Edits to a nanobody directed at a DUF1871 domain-containing protein

The target was a DUF1871 domain-containing protein from Eubacteriales, with the sequence: MDDRYFRIVDRCLLDWDVMQLFPGAPQDEYEAEAYAIAARLPDCRCESDVQQCLYEVFAAAFGELAPERDACKKTAERIWAEIKA

Starting nanobody (numbered sequentially, not by an antibody scheme): QVQLVESGGGLVQTGDSLRLSCAASGRTFSDSGMGWFRQAPGKERELVAAINSNGGLTYYADFAKGRFTISRDNAKNMLYLRMSSLKPEDTAVYYCAALNSYRPSTDEAEYAYWGQGTQVTVSS

The predicted pose of the binder on its target:
Amino acid sequence: MDDRYFRIVDRCLLDWDVMQLFPGAPQDEYEAEAYAIAARLPDCRCESDVQQCLYEVFAAAFGELAPERDACKKTAERIWAEIKA
Amino acid sequence: QVQLVESGGGLVQTGDSLRLSCAASGRTFSDSGMGWFRQAPGKERELVAAINSNGGLTYYADFAKGRFTISRDNAKNMLYLRMSSLKPEDTAVYYCAALNSYRPSTDEAEYAYWGQGTQVTVSS
């Protein structure tokens, strides 16, 4: 696992807080999702791949409450930009 | 320990509106996702609506969309279900339920705390 990818994703998920868990939840609440996304990043070739990855990981974790694919777009752009920096 | 007490049920006529309330006592209400469930005689209990801990995300079963509204008031430790355009098919015992997690859920098995229920009867 690339530790840099995990740190980037974890920070981006905490800032996004799409499930609106903070400030109540502990800061590691999205850690499982961050790990799953980071593990898939080496296979992503564009922002759209990252967007699909975010969508799938959150749908698996939160079911019908998970964000729609379009709602993942801005966070996917941020992740892609940071991993390419 | 969390205790949940529903109120506001009763006998109403088709087309009426009714607001159910759920008072939470014990530990911090605002740390938990919540839901309303219902069980009609002879049927399995089913999700009506779910809401996350701060009220920003909601889910509604298909039969509830456009007619029911879930909301919460964390300052008062209250969960609400406003029901409008009631039908005889809405006759059921309605339960307030809470997760022991910040993470919201539509899966009944995830709900750790349950009220005793309030009866809603809708006559034709």
């Amino acid at each position: 696992m690339d530790d840099r990818y995990f740190r980037i994703v974890d920070r981006c998920l905490l800032d996004w807080d799409v499930m609106q868990l903070f400030p109540g939840a502990p800061q590691d609440e999205y850690e499982a999702e961050a790990y799953a996304i980071a593990a898939r990043l080496p296979d992503c070739r564009c922002e759209s791949d990252v967007q699909q990855c975010l969508y799938e990981v959150f749908a698996a974790a939160f079911g019908e409450l998970a964000p729609e694919r379009d709602a993942c777009k801005k966070t996917a752009e941020r992740i892609w930009a940071e991993i390419k920096a | 320990q969390v205790q949940l007490v529903e109120s506001g049920g009763g006998l109403v006529q088709t087309g009426d509106s009714l607001r159910l309330s759920c008072a939470a006592s014990g530990r911090t209400f605002s740390d938990s996702g919540m839901g309303w469930f219902r069980q009609a005689p002879g049927k399995e209990r089913e999700l009506v609506a779910a809401i996350n801990s701060n009220g920003g995300l909601t889910y509604y079963a298909d039969f509830a969309k456009g007619r029911f509204t879930i909301s919460r008031d964390n300052a008062k430790n209250m969960l609400y279900l406003r029901m409008s355009s009631l039908k005889p098919e809405d006759t059921a015992v309605y339960y307030c339920a809470a997760l022991n997690s910040y993470r919201p859920s539509t899966d009944e098995a995830e709900y750790a705390y349950w009220g005793q229920g309030t009866q809603v009867t809708v006559s034709s």

Every structure and binding effect described here was predicted by computation rather than measured.

Mutant 1. Tyr102Lys replaced a CDR3 tyrosine that lay against target Gly24, Ala25 and Pro26 and hydrogen-bonded to the Gly24 backbone. Predicted binding was weaker than for the starting design, which remained the running best. The mutant could not be placed reliably on the target. A flexible, charged lysine was probably a poor substitute for a flat ring on this loop of small, uncharged residues.

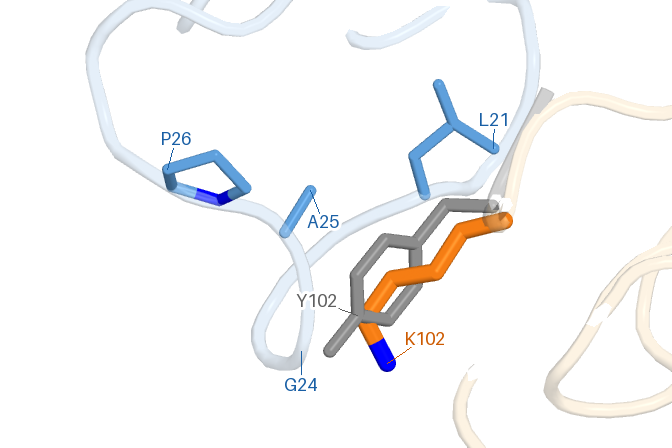
Binder edit Tyr102Lys near target Gly24, Ala25 and Pro26, with the old side chain in gray, the new one in orange and target residues in blue. These views use one predicted model apiece and draw its polar contacts as dashes; the text goes by what most predictions agree on, which may be fewer bonds.

Mutant 2. Leu57Arg was combined with Arg103Thr. In CDR2, Leu57 had touched target Met19. In CDR3, Arg103 had formed salt bridges with target Glu29 and Glu33, hydrogen-bonded to the Glu29 backbone and rested on Glu29 and Phe62. The pair was predicted to be strongly deleterious, and no dependable binding geometry emerged. Arginine may have suited the nonpolar methionine badly, or threonine may have been too short to reach the target's helices.

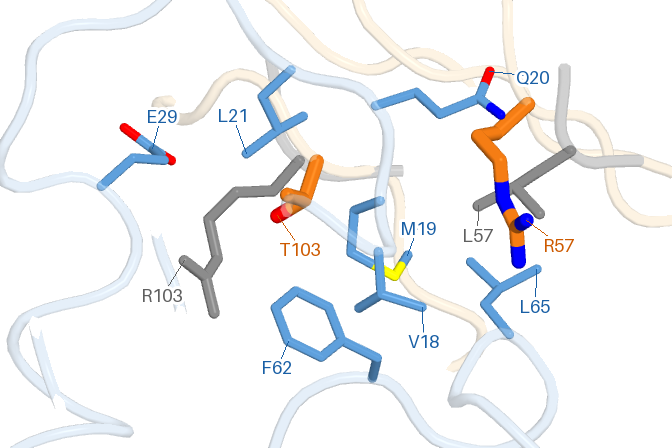
Leu57Arg and Arg103Thr, shown with target Met19, Gln20, Glu29 and Phe62.

Mutant 3. Asn52Ser shortened a CDR2 residue that hydrogen-bonded to the backbone of target Met19. The edit was predicted to be beneficial and entered the running best. Ser52 bonded to the backbone of target Gln20 instead and packed against that residue, as did binder Leu57. In CDR3, Tyr102 gained contact with target Glu29 but lost its bond to Gly24, and Pro104 left target Phe62. The smaller polar side chain probably let CDR2 settle closer to the target loop.

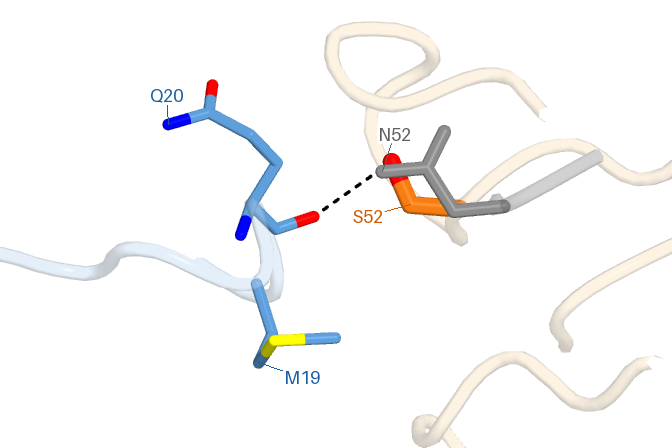
Asn52Ser beside target Met19 and Gln20.

Mutant 4. Asn54Phe and Leu57Tyr placed aromatic rings in CDR2. Asn54 had touched target Gln20 and hydrogen-bonded to the backbones of Gln20 and Phe22, while Leu57 had lain on target Met19 and Gln20. This mutant came out far behind in the prediction, with an uncertain position on the target. A phenylalanine side chain cannot reproduce the asparagine's hydrogen bonds, and either ring might have crowded the loop.

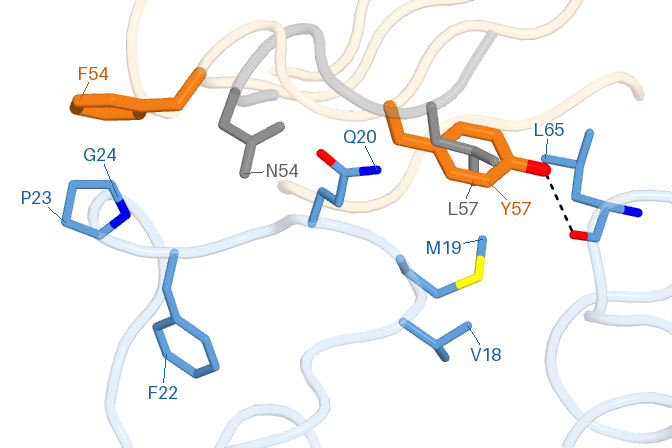
Asn54Phe and Leu57Tyr with target Met19, Gln20 and Phe22.

Mutant 5. Leu57Tyr was next paired with Ser32Asn. Leu57 had contacted target Met19 and Gln20, whereas Ser32 in CDR1 had no persistent contact. The result was a poorer predicted binder than the running best. Asn32 also lacked a stable partner, while Tyr57 touched target Met19 and Leu65 and bonded to the Leu65 backbone. Binder Asn54 gained bonds to the target backbone at Leu21 and Pro23, but both it and Ser52 stopped packing on Gln20, and Ser52 lost its hydrogen bond. The ring may have displaced CDR2, although an indirect effect of Asn32 was not excluded.

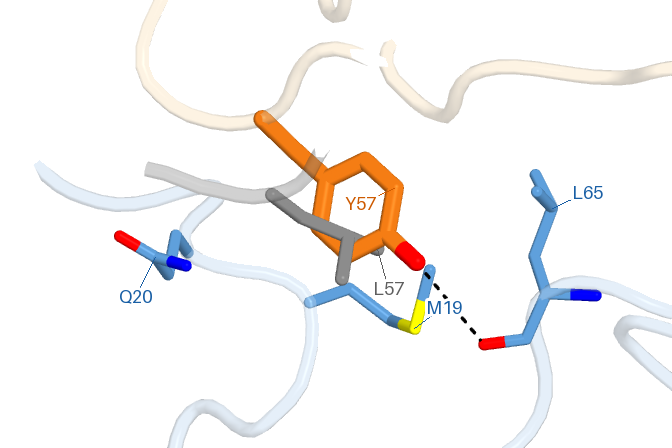
Leu57Tyr among target Met19, Gln20 and Leu65.

Mutant 6. Tyr59His altered a CDR2 residue resting on target Glu64 and Leu65, and Ser105Leu altered a CDR3 residue that only grazed Leu65. Predicted binding was much weaker, and the modelled complex was too uncertain to assign contacts. The smaller, more polar histidine may have covered Leu65 less well, or the added leucine may have lacked room.

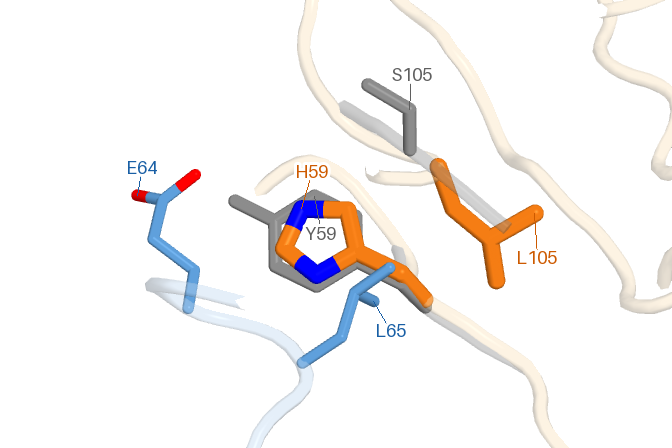
Tyr59His and Ser105Leu overlaid on the pose of the running best, with target Glu64 and Leu65.

Mutant 7. Ser52Arg replaced the serine that touched target Gln20 and hydrogen-bonded to its backbone. The mutant fell far behind the running best in the prediction and had no well-defined placement. Together with the earlier gain from shortening asparagine, this suggested a tight space that could not accommodate a long, charged side chain.

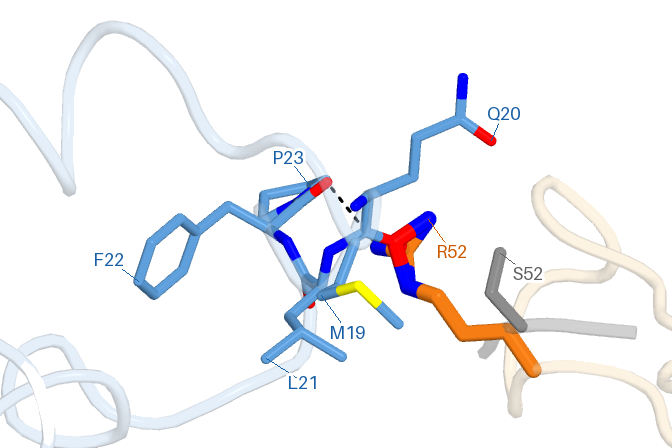
Ser52Arg next to target Met19, Gln20 and Leu21.

Mutant 8. Ser53Leu and Thr106Ile exchanged hydroxyl-bearing residues for aliphatic ones. Ser53 in CDR2 had hydrogen-bonded to the backbone of target Leu21, and Thr106 in CDR3 had bonded to target Glu64 and touched Leu65. The modelled interface improved, and both edits were carried forward. Leu53 packed against target Leu21, Gly24 and Ala25, and Ile106 against Glu64 and Leu65. Burying nonpolar surface apparently outweighed the lost hydrogen bonds, though the share of each edit was unknown.

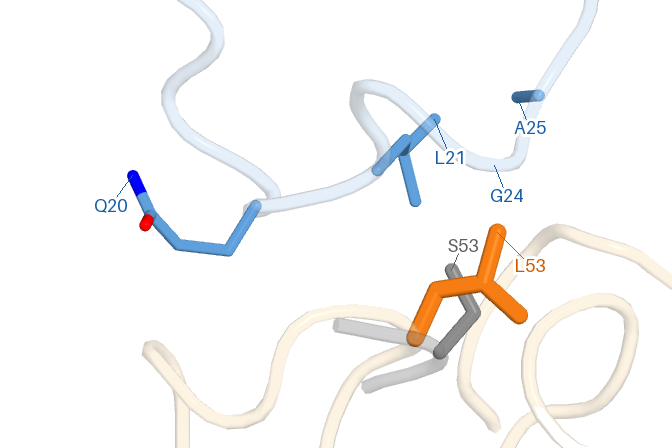
Ser53Leu with target Leu21, Gly24 and Ala25.

Mutant 9. Tyr59Trp was made together with Arg103Met. Tyr59 at this stage touched only target Leu65, while Arg103 retained its salt bridges with target Glu29 and Glu33, its bond to the Glu29 backbone and its packing on Glu29 and Phe62. The mutant came out ahead in the prediction and became the running best. Trp59 stayed on Leu65 and hydrogen-bonded to target Glu64. Met103 nestled among target Met19, Leu21, Glu29, Tyr30 and Phe62, and binder Pro104 also reached Met19. The salt bridges were thus dispensable in this combination, plausibly because methionine filled a largely hydrophobic pocket, although the tryptophan could also have accounted for the gain.

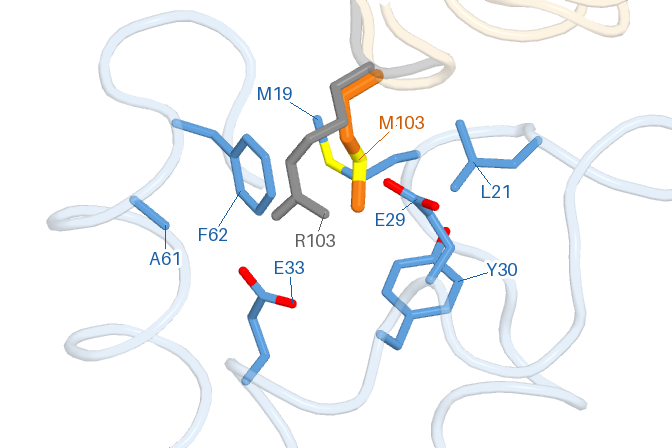
Arg103Met amid target Met19, Leu21, Glu29, Tyr30, Glu33 and Phe62.

Mutant 10. Ser52Gly removed the side chain bonded to the backbone of target Gln20, and Gly56Leu added one where CDR2 only brushed Gln20. The modelled interface deteriorated sharply. Leu56 packed on Gln20, but Gly52 held no lasting contact. Binder Asn54 lost its main-chain hydrogen bond with Gln20 and its bond to the backbone of target Phe22, and Leu53 slipped off target Ala25. Either the missing hydroxyl or the added bulk could have loosened CDR2.

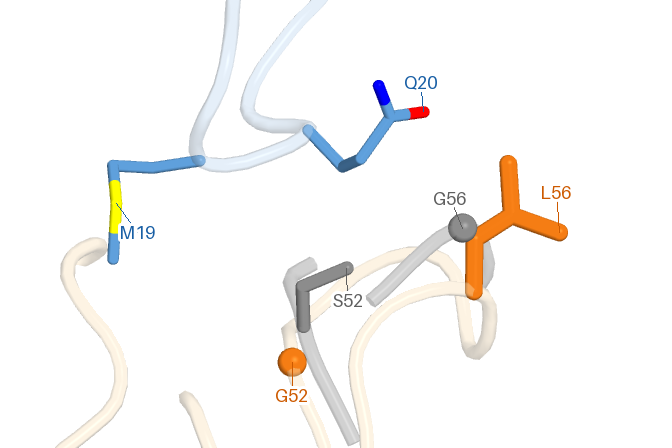
Ser52Gly and Gly56Leu beside target Met19 and Gln20.

Mutant 11. Tyr102Gly deleted the ring that by then lay across target Ala25, Pro26 and Glu29. This was predicted to be highly deleterious, and the nanobody no longer docked convincingly. Since lysine had also fallen short here, the broad aromatic face probably mattered, as such rings pack well against proline. Glycine may also have made CDR3 more flexible.

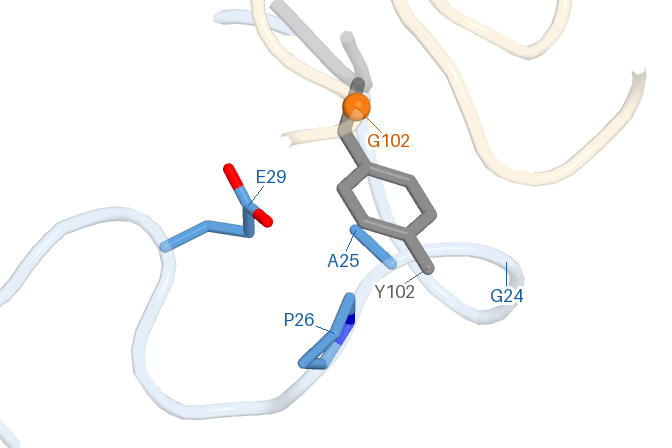
Tyr102Gly with target Ala25, Pro26 and Glu29.

Mutant 12. Leu53Arg was combined with Met103Leu. Leu53 had covered target Leu21, Gly24 and Ala25, and Met103 had occupied the pocket of target Met19, Leu21, Glu29, Tyr30 and Phe62. The mutant was a much poorer predicted binder. Arg53 kept the same neighbors and added hydrogen bonds to the target backbone at Leu21 and Pro23, whereas Leu103 reached only Leu21 and Phe62. The shorter, branched leucine seemed to underfill the pocket, but placing a charge on the nonpolar patch at position 53 may also have been costly.

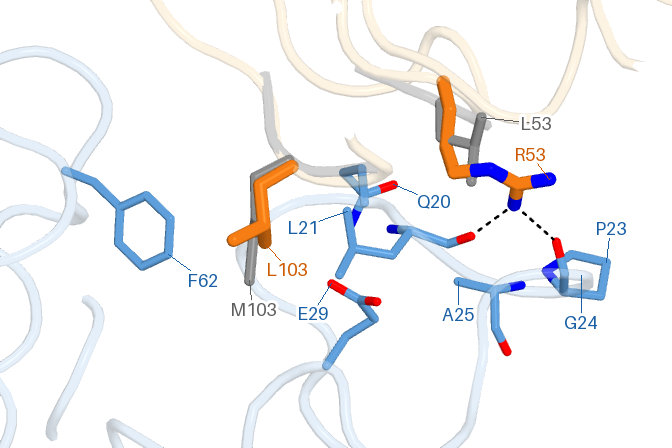
Leu53Arg and Met103Leu with target Leu21, Pro23, Gly24, Ala25 and Phe62.

Mutant 13. Gly56Val and Leu57Phe enlarged adjacent CDR2 residues, the glycine having skimmed target Gln20 and the leucine having rested on Met19 and Gln20. Binding was predicted to be far weaker, and no trustworthy arrangement of the complex was obtained. Valine might have strained the CDR2 turn, and phenylalanine might have been too broad for the leucine's place.

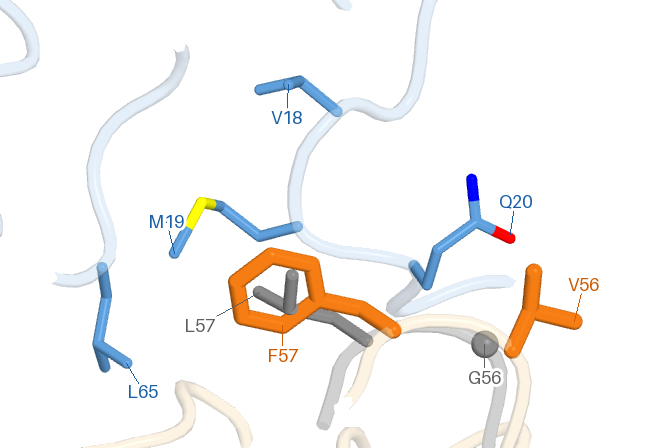
Gly56Val and Leu57Phe near target Met19 and Gln20.

Mutant 14. Leu57Ile changed only the branching of the side chain lying on target Met19 and Gln20. In the prediction, the mutant trailed the running best by a wide margin. Ile57 touched Met19 alone, binder Ser52 lost both its bond and its packing with Gln20, and Leu53 left target Ala25, although Tyr102 gained contact with target Gly24. Branching next to the backbone probably shifted CDR2, implying that shape mattered here as well as hydrophobicity.

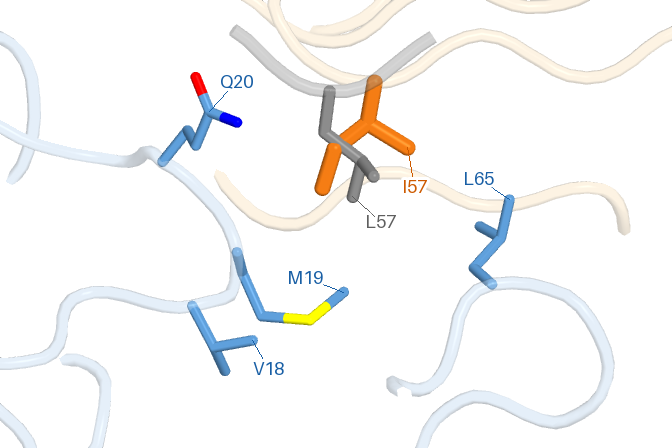
Leu57Ile against target Met19 and Gln20.

Mutant 15. Gly56Ile introduced a side chain at the CDR2 position that made only marginal contact with target Gln20. The edit was predicted to be markedly deleterious. Ile56 packed on Gln20 and binder Asn54 gained a hydrogen bond to it, so the contacts did not explain the loss. As the mutants with leucine or valine here had also fared badly, the turn may have needed a backbone conformation that favors glycine.

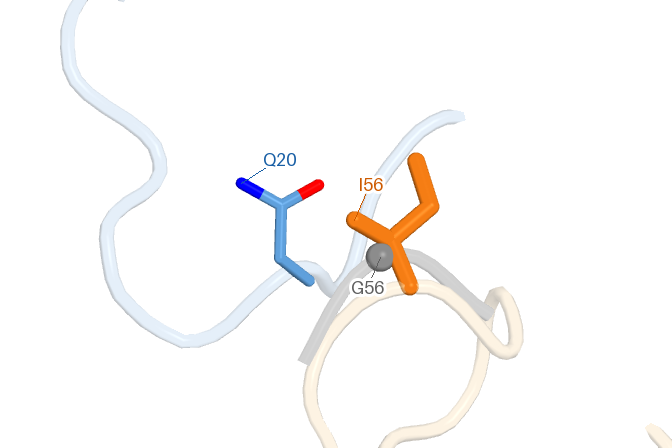
Gly56Ile beside target Gln20.

Mutant 16. Trp59Thr shrank the residue that hydrogen-bonded to target Glu64 and lay on Leu65. Predicted binding was considerably weaker. Thr59 still touched Leu65 but made no bond to Glu64. Tyrosine had served here earlier without always making that bond, so the loss of a large ring was probably at least part of the cause.

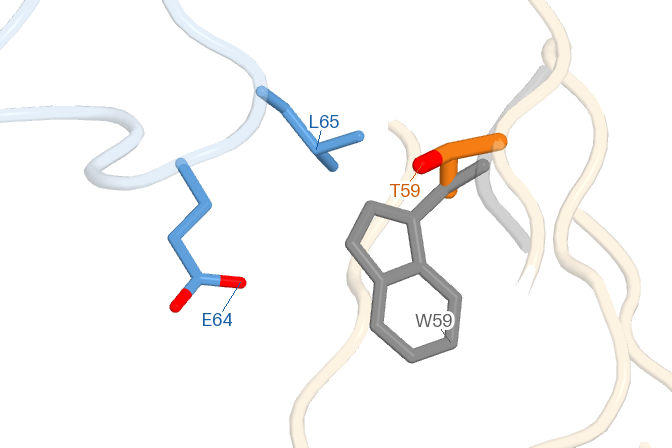
Trp59Thr with target Glu64 and Leu65.

The overall best design was mutant 9, which carried Asn52Ser, Ser53Leu, Tyr59Trp, Arg103Met and Thr106Ile. It was a far better predicted binder than the starting nanobody, and its interface was modelled with confidence.

Final sequence: QVQLVESGGGLVQTGDSLRLSCAASGRTFSDSGMGWFRQAPGKERELVAAISLNGGLTWYADFAKGRFTISRDNAKNMLYLRMSSLKPEDTAVYYCAALNSYMPSIDEAEYAYWGQGTQVTVSS

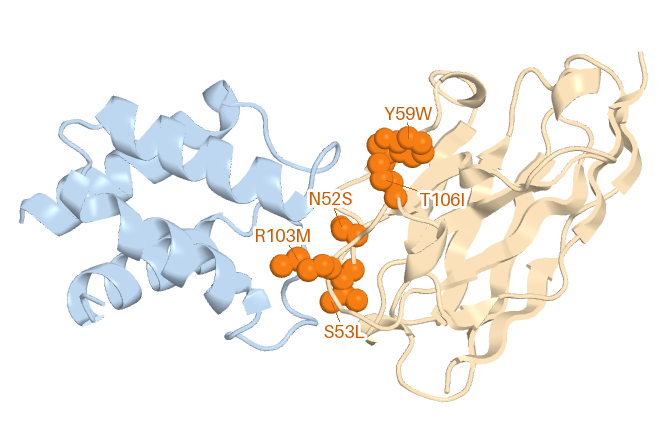
The whole final complex, with the target in pale blue, the binder in pale orange and the side chains that differ from the start as orange spheres.

Against this target, the predictions favored a close polar fit to the loop around Gln20, flanked by nonpolar packing. In CDR2, this meant a small hydrogen-bonding serine at position 52, Asn54 bonding to the target backbone, glycine at 56 and leucine at 57 against target Met19 and Gln20. Large aromatic residues were preferred at binder position 102, over target Ala25 and Pro26, and at 59, beside target Glu64 and Leu65. The best design also had a long, flexible, nonpolar side chain at 103, in the pocket between target Met19, Leu21, Tyr30 and Phe62, and aliphatic residues at 53 and 106, on target Leu21 and Leu65 respectively. These choices, like tryptophan over tyrosine at 59, were supported only in pairs.

The predictions disfavored bulk at binder positions 52 and 56, even a conservative replacement of Leu57, and loss of the ring at 59 or 102. Every mutant that introduced arginine or lysine came out behind, despite the target's glutamates, and additional contacts did not in themselves bring stronger predicted binding.